The target is the DMP19 C-terminal domain-containing protein, a DNA mimic family protein, from Paenibacillus athensensis.

Target sequence: MKEESYIMKEYLTRLLEGKDDDLLLNVLQIIMDKCAYGQRMDALSSAERMIYLLGVFEGEMNNGGFSQYLFNSSGKYAYETVQALKIINAEHTASLLEKSIRIYKNGPTNDGRNEPEEDELMEEQVDALNDLDRQFFAYNDHIHDLQFAYMINHRDEF

Starting binder sequence: RRFRFRFRYFRRRYFRDDDPRDRRFFRQARENFEPLLDRFPRIDPETFFQAFFFAFVANGGDIEAVERELERLAEQQ

Modelled complex:
């Protein structure tokens, strides 16, 4: 019945708010296995690719922050990840990532070069990126819950 | 090689911020990461990082499960 479906959605929503990490982690692991941890990105549907990009972004952020994410090859997906964040309604996080890209690419040592190595970042860039890290870890967007909501709403695409 | 990990931040949205076990969990990851990396030199370091990170988290820190996943991945290389 539609009333039971509404109750299920409310229950799942409350569980998503920090109560059941195992379900989301299992889905993420399936996606990671399917693309061989990024080696076979063309094996993913558009929806699966979205979850992959968000998972990698969050993993890099939780290990070394924006400077690490942008330094590693994951950074080549940074603009697509901004769009993925907007699609799941993580607008504040998308804004932080946009700012971090500008800071990372627009330092003095980056004027005539493609991408800097992290140890070539100016102190001013490092300080600004660290400040964005602190803002990210306030979790104004509940990215975990937004990802899970996306997966539920797009279940047939997985 | 253009890859970096630092274990600088210790939080994941999937774990509670105030969980007293988070420090032990990430210390365990940190202590096992480099020894396992050394055992699997044929896996590209970025691929290794992703596999280690997601398998470690998905299996609640079970290093034997991480090792099995890394062995499976190495056979695909």

All structures and effects on binding described here are a model's predictions, and none was measured.

The first variant, A51E, ranked worse than the starting design. A51, in the binder's third helix, had rested against target Y37, and with glutamate there the model could not place the binder with confidence. A longer, charged side chain probably fitted poorly in this close approach to an aromatic ring.

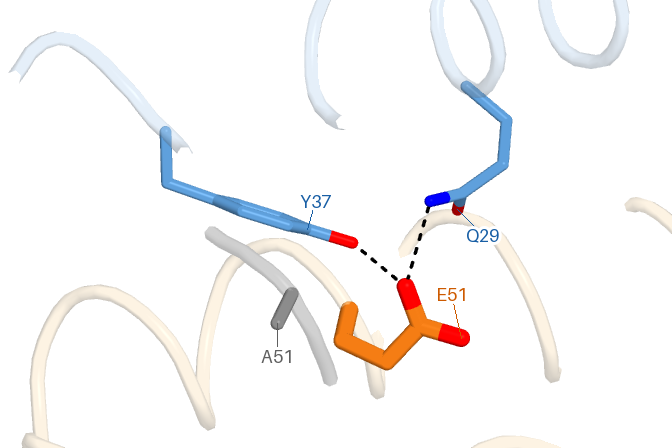
A51E beside target Q29 and Y37, with the old side chain in gray, the new one in orange and target residues in blue. In every panel, a dashed line is a polar contact in that particular model; some don't hold up in repeat predictions, and the text doesn't count them.

R2E+R6M, in the binder's N-terminal loop, was predicted to be harmful and gave no reliable binding pose. Binder R2 had only grazed target F71, whereas R6 had made a salt bridge with target E118 and backbone hydrogen bonds to N63 and Q68. Methionine cannot form that salt bridge, a plausible cost, though this variant alone could not separate the edits.

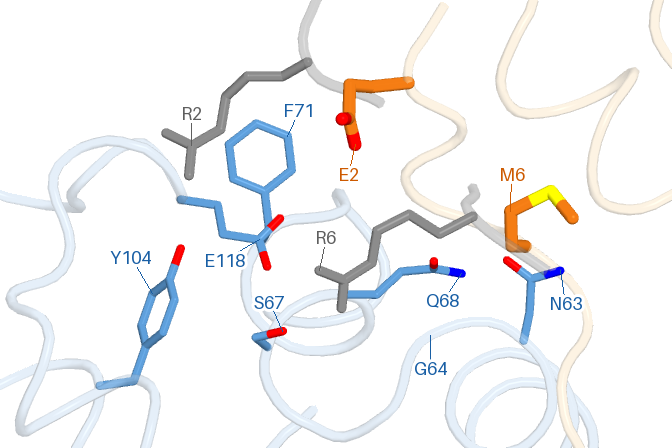
R2E+R6M laid onto the earlier pose, near target N63, Q68, F71 and E118.

F5Q+Y14T came out behind in the prediction. Binder F5 had only brushed target N63 and Q68, but Y14, in the first helix, had packed against target D21, L25 and H144. Neither smaller replacement held a steady contact. The binder also shifted, and its F3 and R4 lost interactions with target N72 and E118, so the disturbance reached beyond the edited positions.

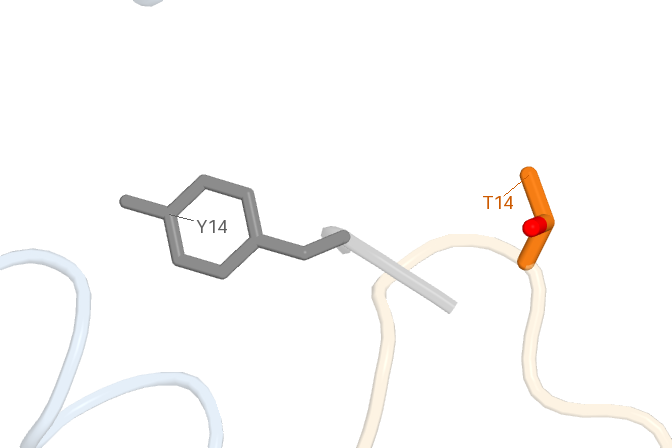
Y14T, with the old binder laid onto the new pose and no target residue near enough to draw.

R2K+R12Y ranked about level with the starting design, which remained the running best. Binder K2 packed on target F71 and formed a salt bridge with E117. In the first helix, Y12 lay against target L25, where the arginine had only skimmed N62 and Y139. These new contacts looked favorable, and they do not explain the lack of a gain.

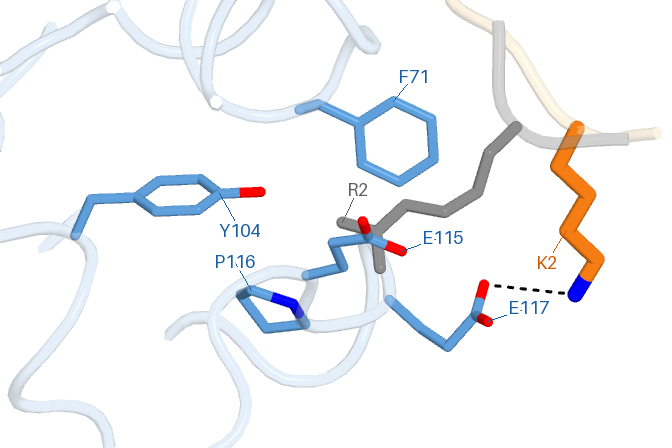
R2K near target F71, Y104 and E117.

E46D+E69L made little predicted difference and was not kept. In the third helix, binder D46 retained a hydrogen bond to target S73 but lost the glutamate's packing and its bond to that residue's backbone. In the fourth helix, L69 still packed on target Y37, giving up a hydrogen bond to it while removing a negative charge near target D33. Gains and losses may have canceled.

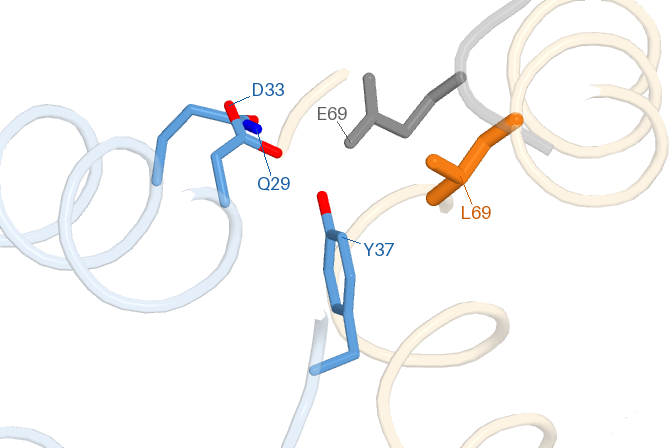
E69L near target Q29, D33 and Y37.

R2E on its own was predicted to be harmless, though no improvement. Like the arginine, binder E2 made only glancing contact with target F71. Since this position tolerated a charge reversal, R6M was the likelier cause of the earlier setback with R2E+R6M.

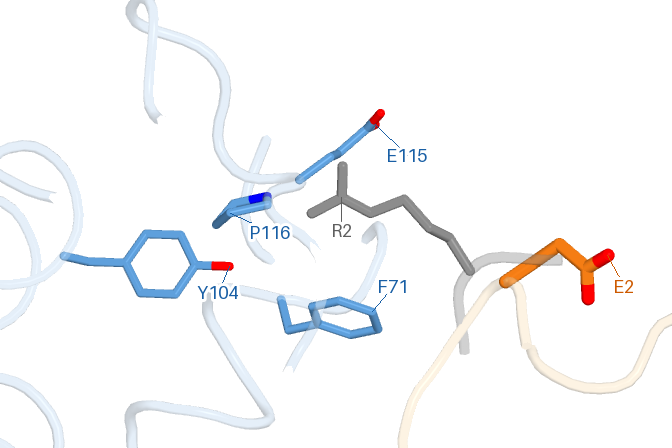
R2E near target F71, Y104, E115 and P116.

A51Y ranked lower than the running best. The binder alanine's contact with target Y37 again gave way to an uncertain pose. Both a charged and an aromatic replacement had now fared badly, which suggested that position 51 had little room for a larger side chain.

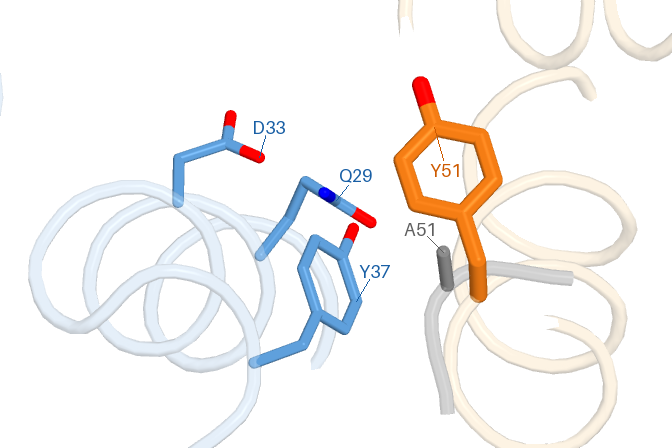
A51Y near target Q29, D33 and Y37.

With F3Y+F5E, the binder was predicted to bind more weakly, and no dependable pose emerged. Binder F3 had packed on target N72, while F5 had lightly touched N63 and Q68. An added negative charge near the target's acidic E118 could have been unfavorable, but an effect of the new hydroxyl at position 3 could not be excluded.

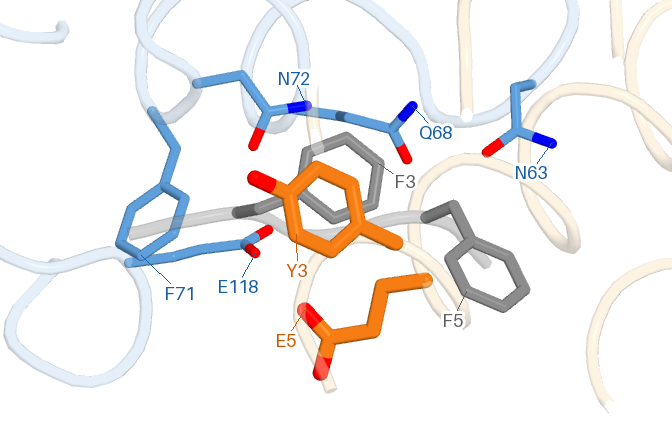
F3Y+F5E laid onto the earlier pose, near target N63, Q68, N72 and E118.

F53L+V57Q, both in the third helix, came out ahead in the prediction and became the running best. Binder L53 kept the phenylalanine's contact with target G59 and also reached N63. Q57 left target L25, where the valine had packed, and sat loosely by G59 and N62. Elsewhere, binder F54 gained packing on target Y37, and R11 a backbone hydrogen bond with target N62, although F3 and Q50 lost contacts. The helix may have seated better, but neither edit could be credited alone.

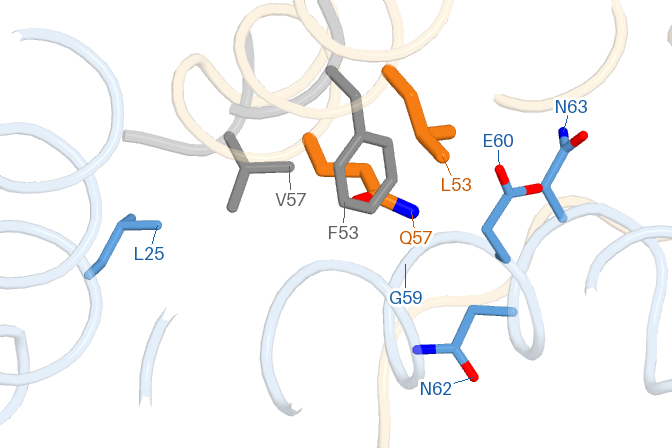
F53L+V57Q near target L25, G59, E60, N62 and N63.

R8Y+A58W ranked worse than this new running best. Binder Y8, in the first helix, kept the backbone hydrogen bond with target N63 but lost the arginine's salt bridge to D133 and hydrogen bond to N130. Neighboring binder Y9 also lost its hold on target D133. In the third helix, W58 extended the alanine's contact with target L25 to N26, apparently without making up for the lost polar interactions.

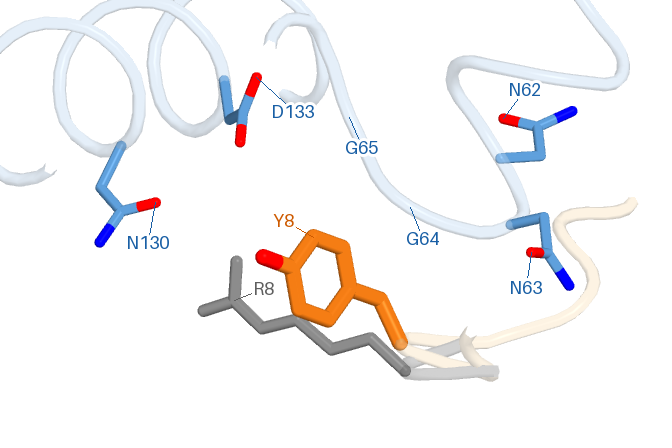
R8Y near target N63, N130 and D133, with the old binder laid onto the new pose.

F5E+R6L ranked far lower. Binder R6 had packed on target E118 and paired with its charge, whereas L6 merely grazed target N72. Position 5, previously without a steady contact, now put a glutamate at the edge of target E118. The pose shifted, binder R4 left target F71, and R8 lost its hydrogen bonds to target N63 and N130. Removing a positive charge and adding a negative one probably suited this acidic patch poorly, in line with the earlier variants at these positions.

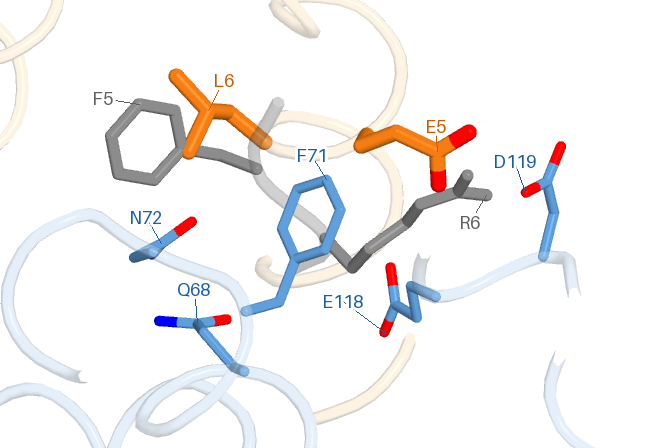
F5E+R6L near target Q68, N72, E118 and D119.

F54Y was predicted to be harmful. Binder F54, in the third helix, had been nestled among target L25, L28, Q29, M32 and Y37. Tyrosine kept L28 and M32 and made a hydrogen bond to the backbone of target G55, but lost the other packing. Accommodating the hydroxyl probably moved the ring within this largely hydrophobic pocket, at a cost the new bond did not repay.

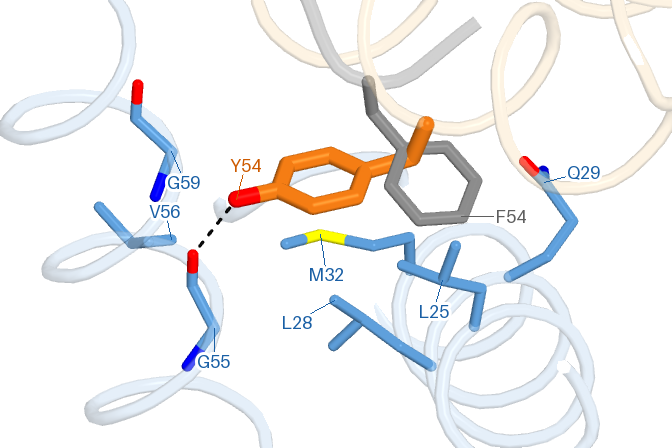
F54Y among target L25, L28, Q29, M32 and G55.

R4N+E46A came out behind the running best in the prediction. Binder N4 kept the arginine's packing on target F71 and added hydrogen bonds to N72 and E118. A46, however, scarcely reached target S73, on which the glutamate had packed, and binder F54 lost contact with target Q29 and Y37. A loosened third helix is a possible explanation, though the edits were not tested separately.

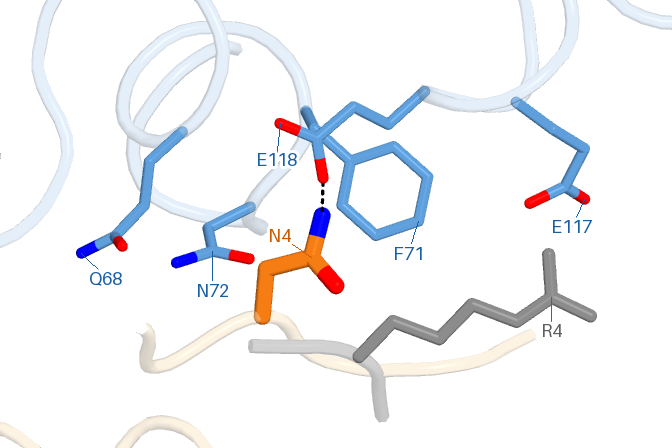
R4N near target F71, N72, E117 and E118.

A55N was predicted to bind more tightly and was carried forward. The binder's alanine, in the third helix, had made no lasting target contact, while asparagine reached target Y37 and formed a hydrogen bond with it. Binder Q57 also settled against target G59, although R11 lost packing on target N62. Engaging Y37 from a previously idle position probably accounted for the gain.

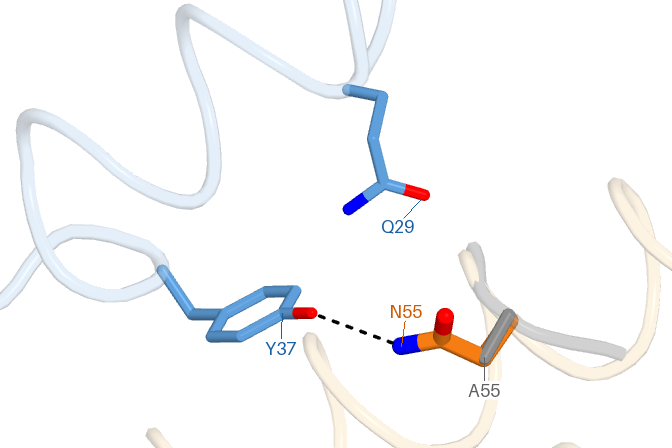
A55N near target Q29 and Y37.

Y9E+E69A ranked higher and became the running best. Binder Y9, in the first helix, had hydrogen-bonded to target N63 and D133 and packed on G64, G65 and F137. E9 lost all this and lay near the like-charged target E118. The pose shifted, binder R8 lost its links to target N63, N130 and D133, and Q77 gained a hydrogen bond to target Q39. A69 gave up the glutamate's hydrogen bond and most of its contact with target Y37, but removed the charge near D33. That relief may have helped, yet E69L had also removed the charge in a variant that gained nothing. The contacts do not readily explain this result.

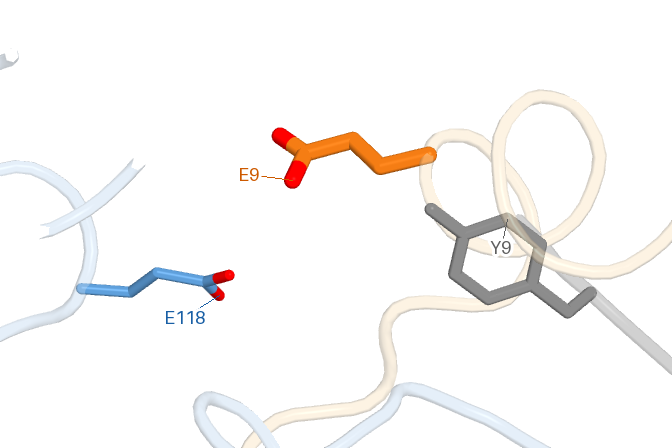
Y9E near target E118, with the old binder laid onto the new pose.

R2I+R4Y ranked much the same as the running best and was not adopted. Binder I2 lost the arginine's packing on target F71. Y4 kept the contact with F71 and the backbone hydrogen bond to target N72, exchanging a salt bridge with E117 for packing on E118. Binder R8 regained its salt bridge with target D133. Neither replaced arginine appeared essential in this pose.

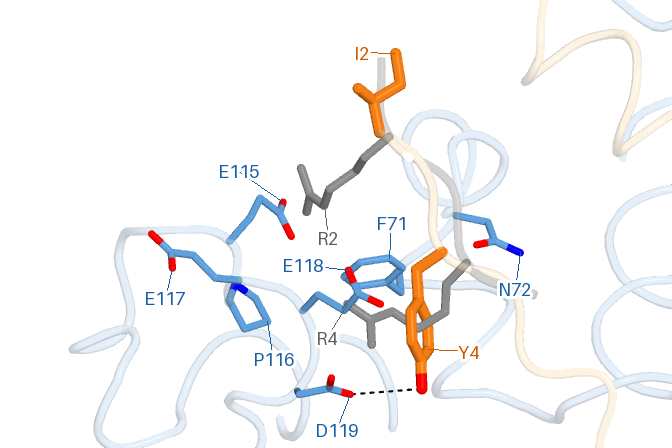
R2I+R4Y near target F71, N72, E117 and E118.

R16F+N55V left the prediction essentially unchanged, so the running best stood. Binder position 16, in a loop, had no steady target contact with either residue. V55 packed on target Y37 in place of the asparagine's hydrogen bond, while binder F54 lost its contact with that ring. This suggested that reaching Y37 from position 55 mattered more than the hydrogen bond itself.

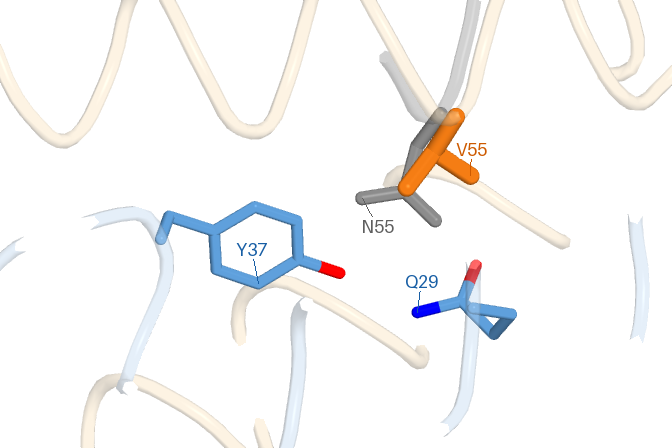
N55V near target Q29 and Y37.

The best design overall carried Y9E+F53L+A55N+V57Q+E69A. It ranked far better than the starting design, and its interface was predicted with confidence.

Final binder sequence: RRFRFRFREFRRRYFRDDDPRDRRFFRQARENFEPLLDRFPRIDPETFFQAFLFNFQANGGDIEAVERALERLAEQQ

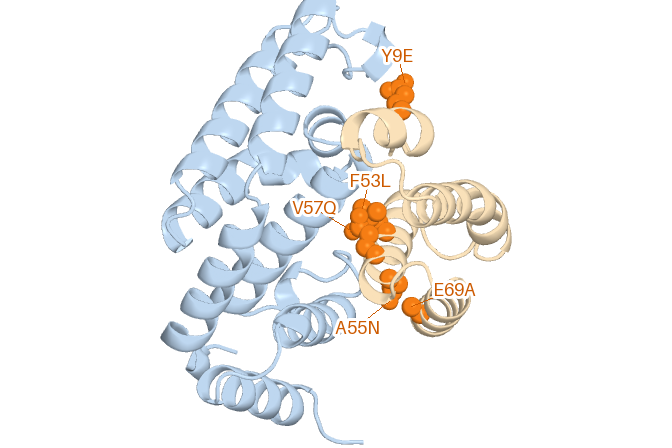
The final complex, with the target in pale blue, the binder in pale orange and side chains that differ from the start as orange spheres.

The predictions favored a binder anchored by its third helix. Position 54 did better with phenylalanine than tyrosine in the pocket of target L28, Q29, M32 and Y37. Against target Y37, binder position 51 favored alanine over larger residues, and position 55 a modest side chain able to reach the ring, either asparagine or valine. Binder L53 and Q57, favored as a pair, covered target G59, E60 and N63. Binder E46 met target S73, and shortening it to aspartate looked safer than to alanine, though both came with other edits.

At the target's acidic patch around E118, the predictions favored keeping arginine at binder position 6 and avoiding glutamate at position 5, again on evidence from paired edits. Binder positions 2 and 4 were more permissive. Binder E9 and A69 were favored together in a shifted pose, for unclear reasons, so neither is established on its own. The clearest things to avoid were bulk at binder position 51, a hydroxyl on the ring at 54, and loss of the positive charge at 6.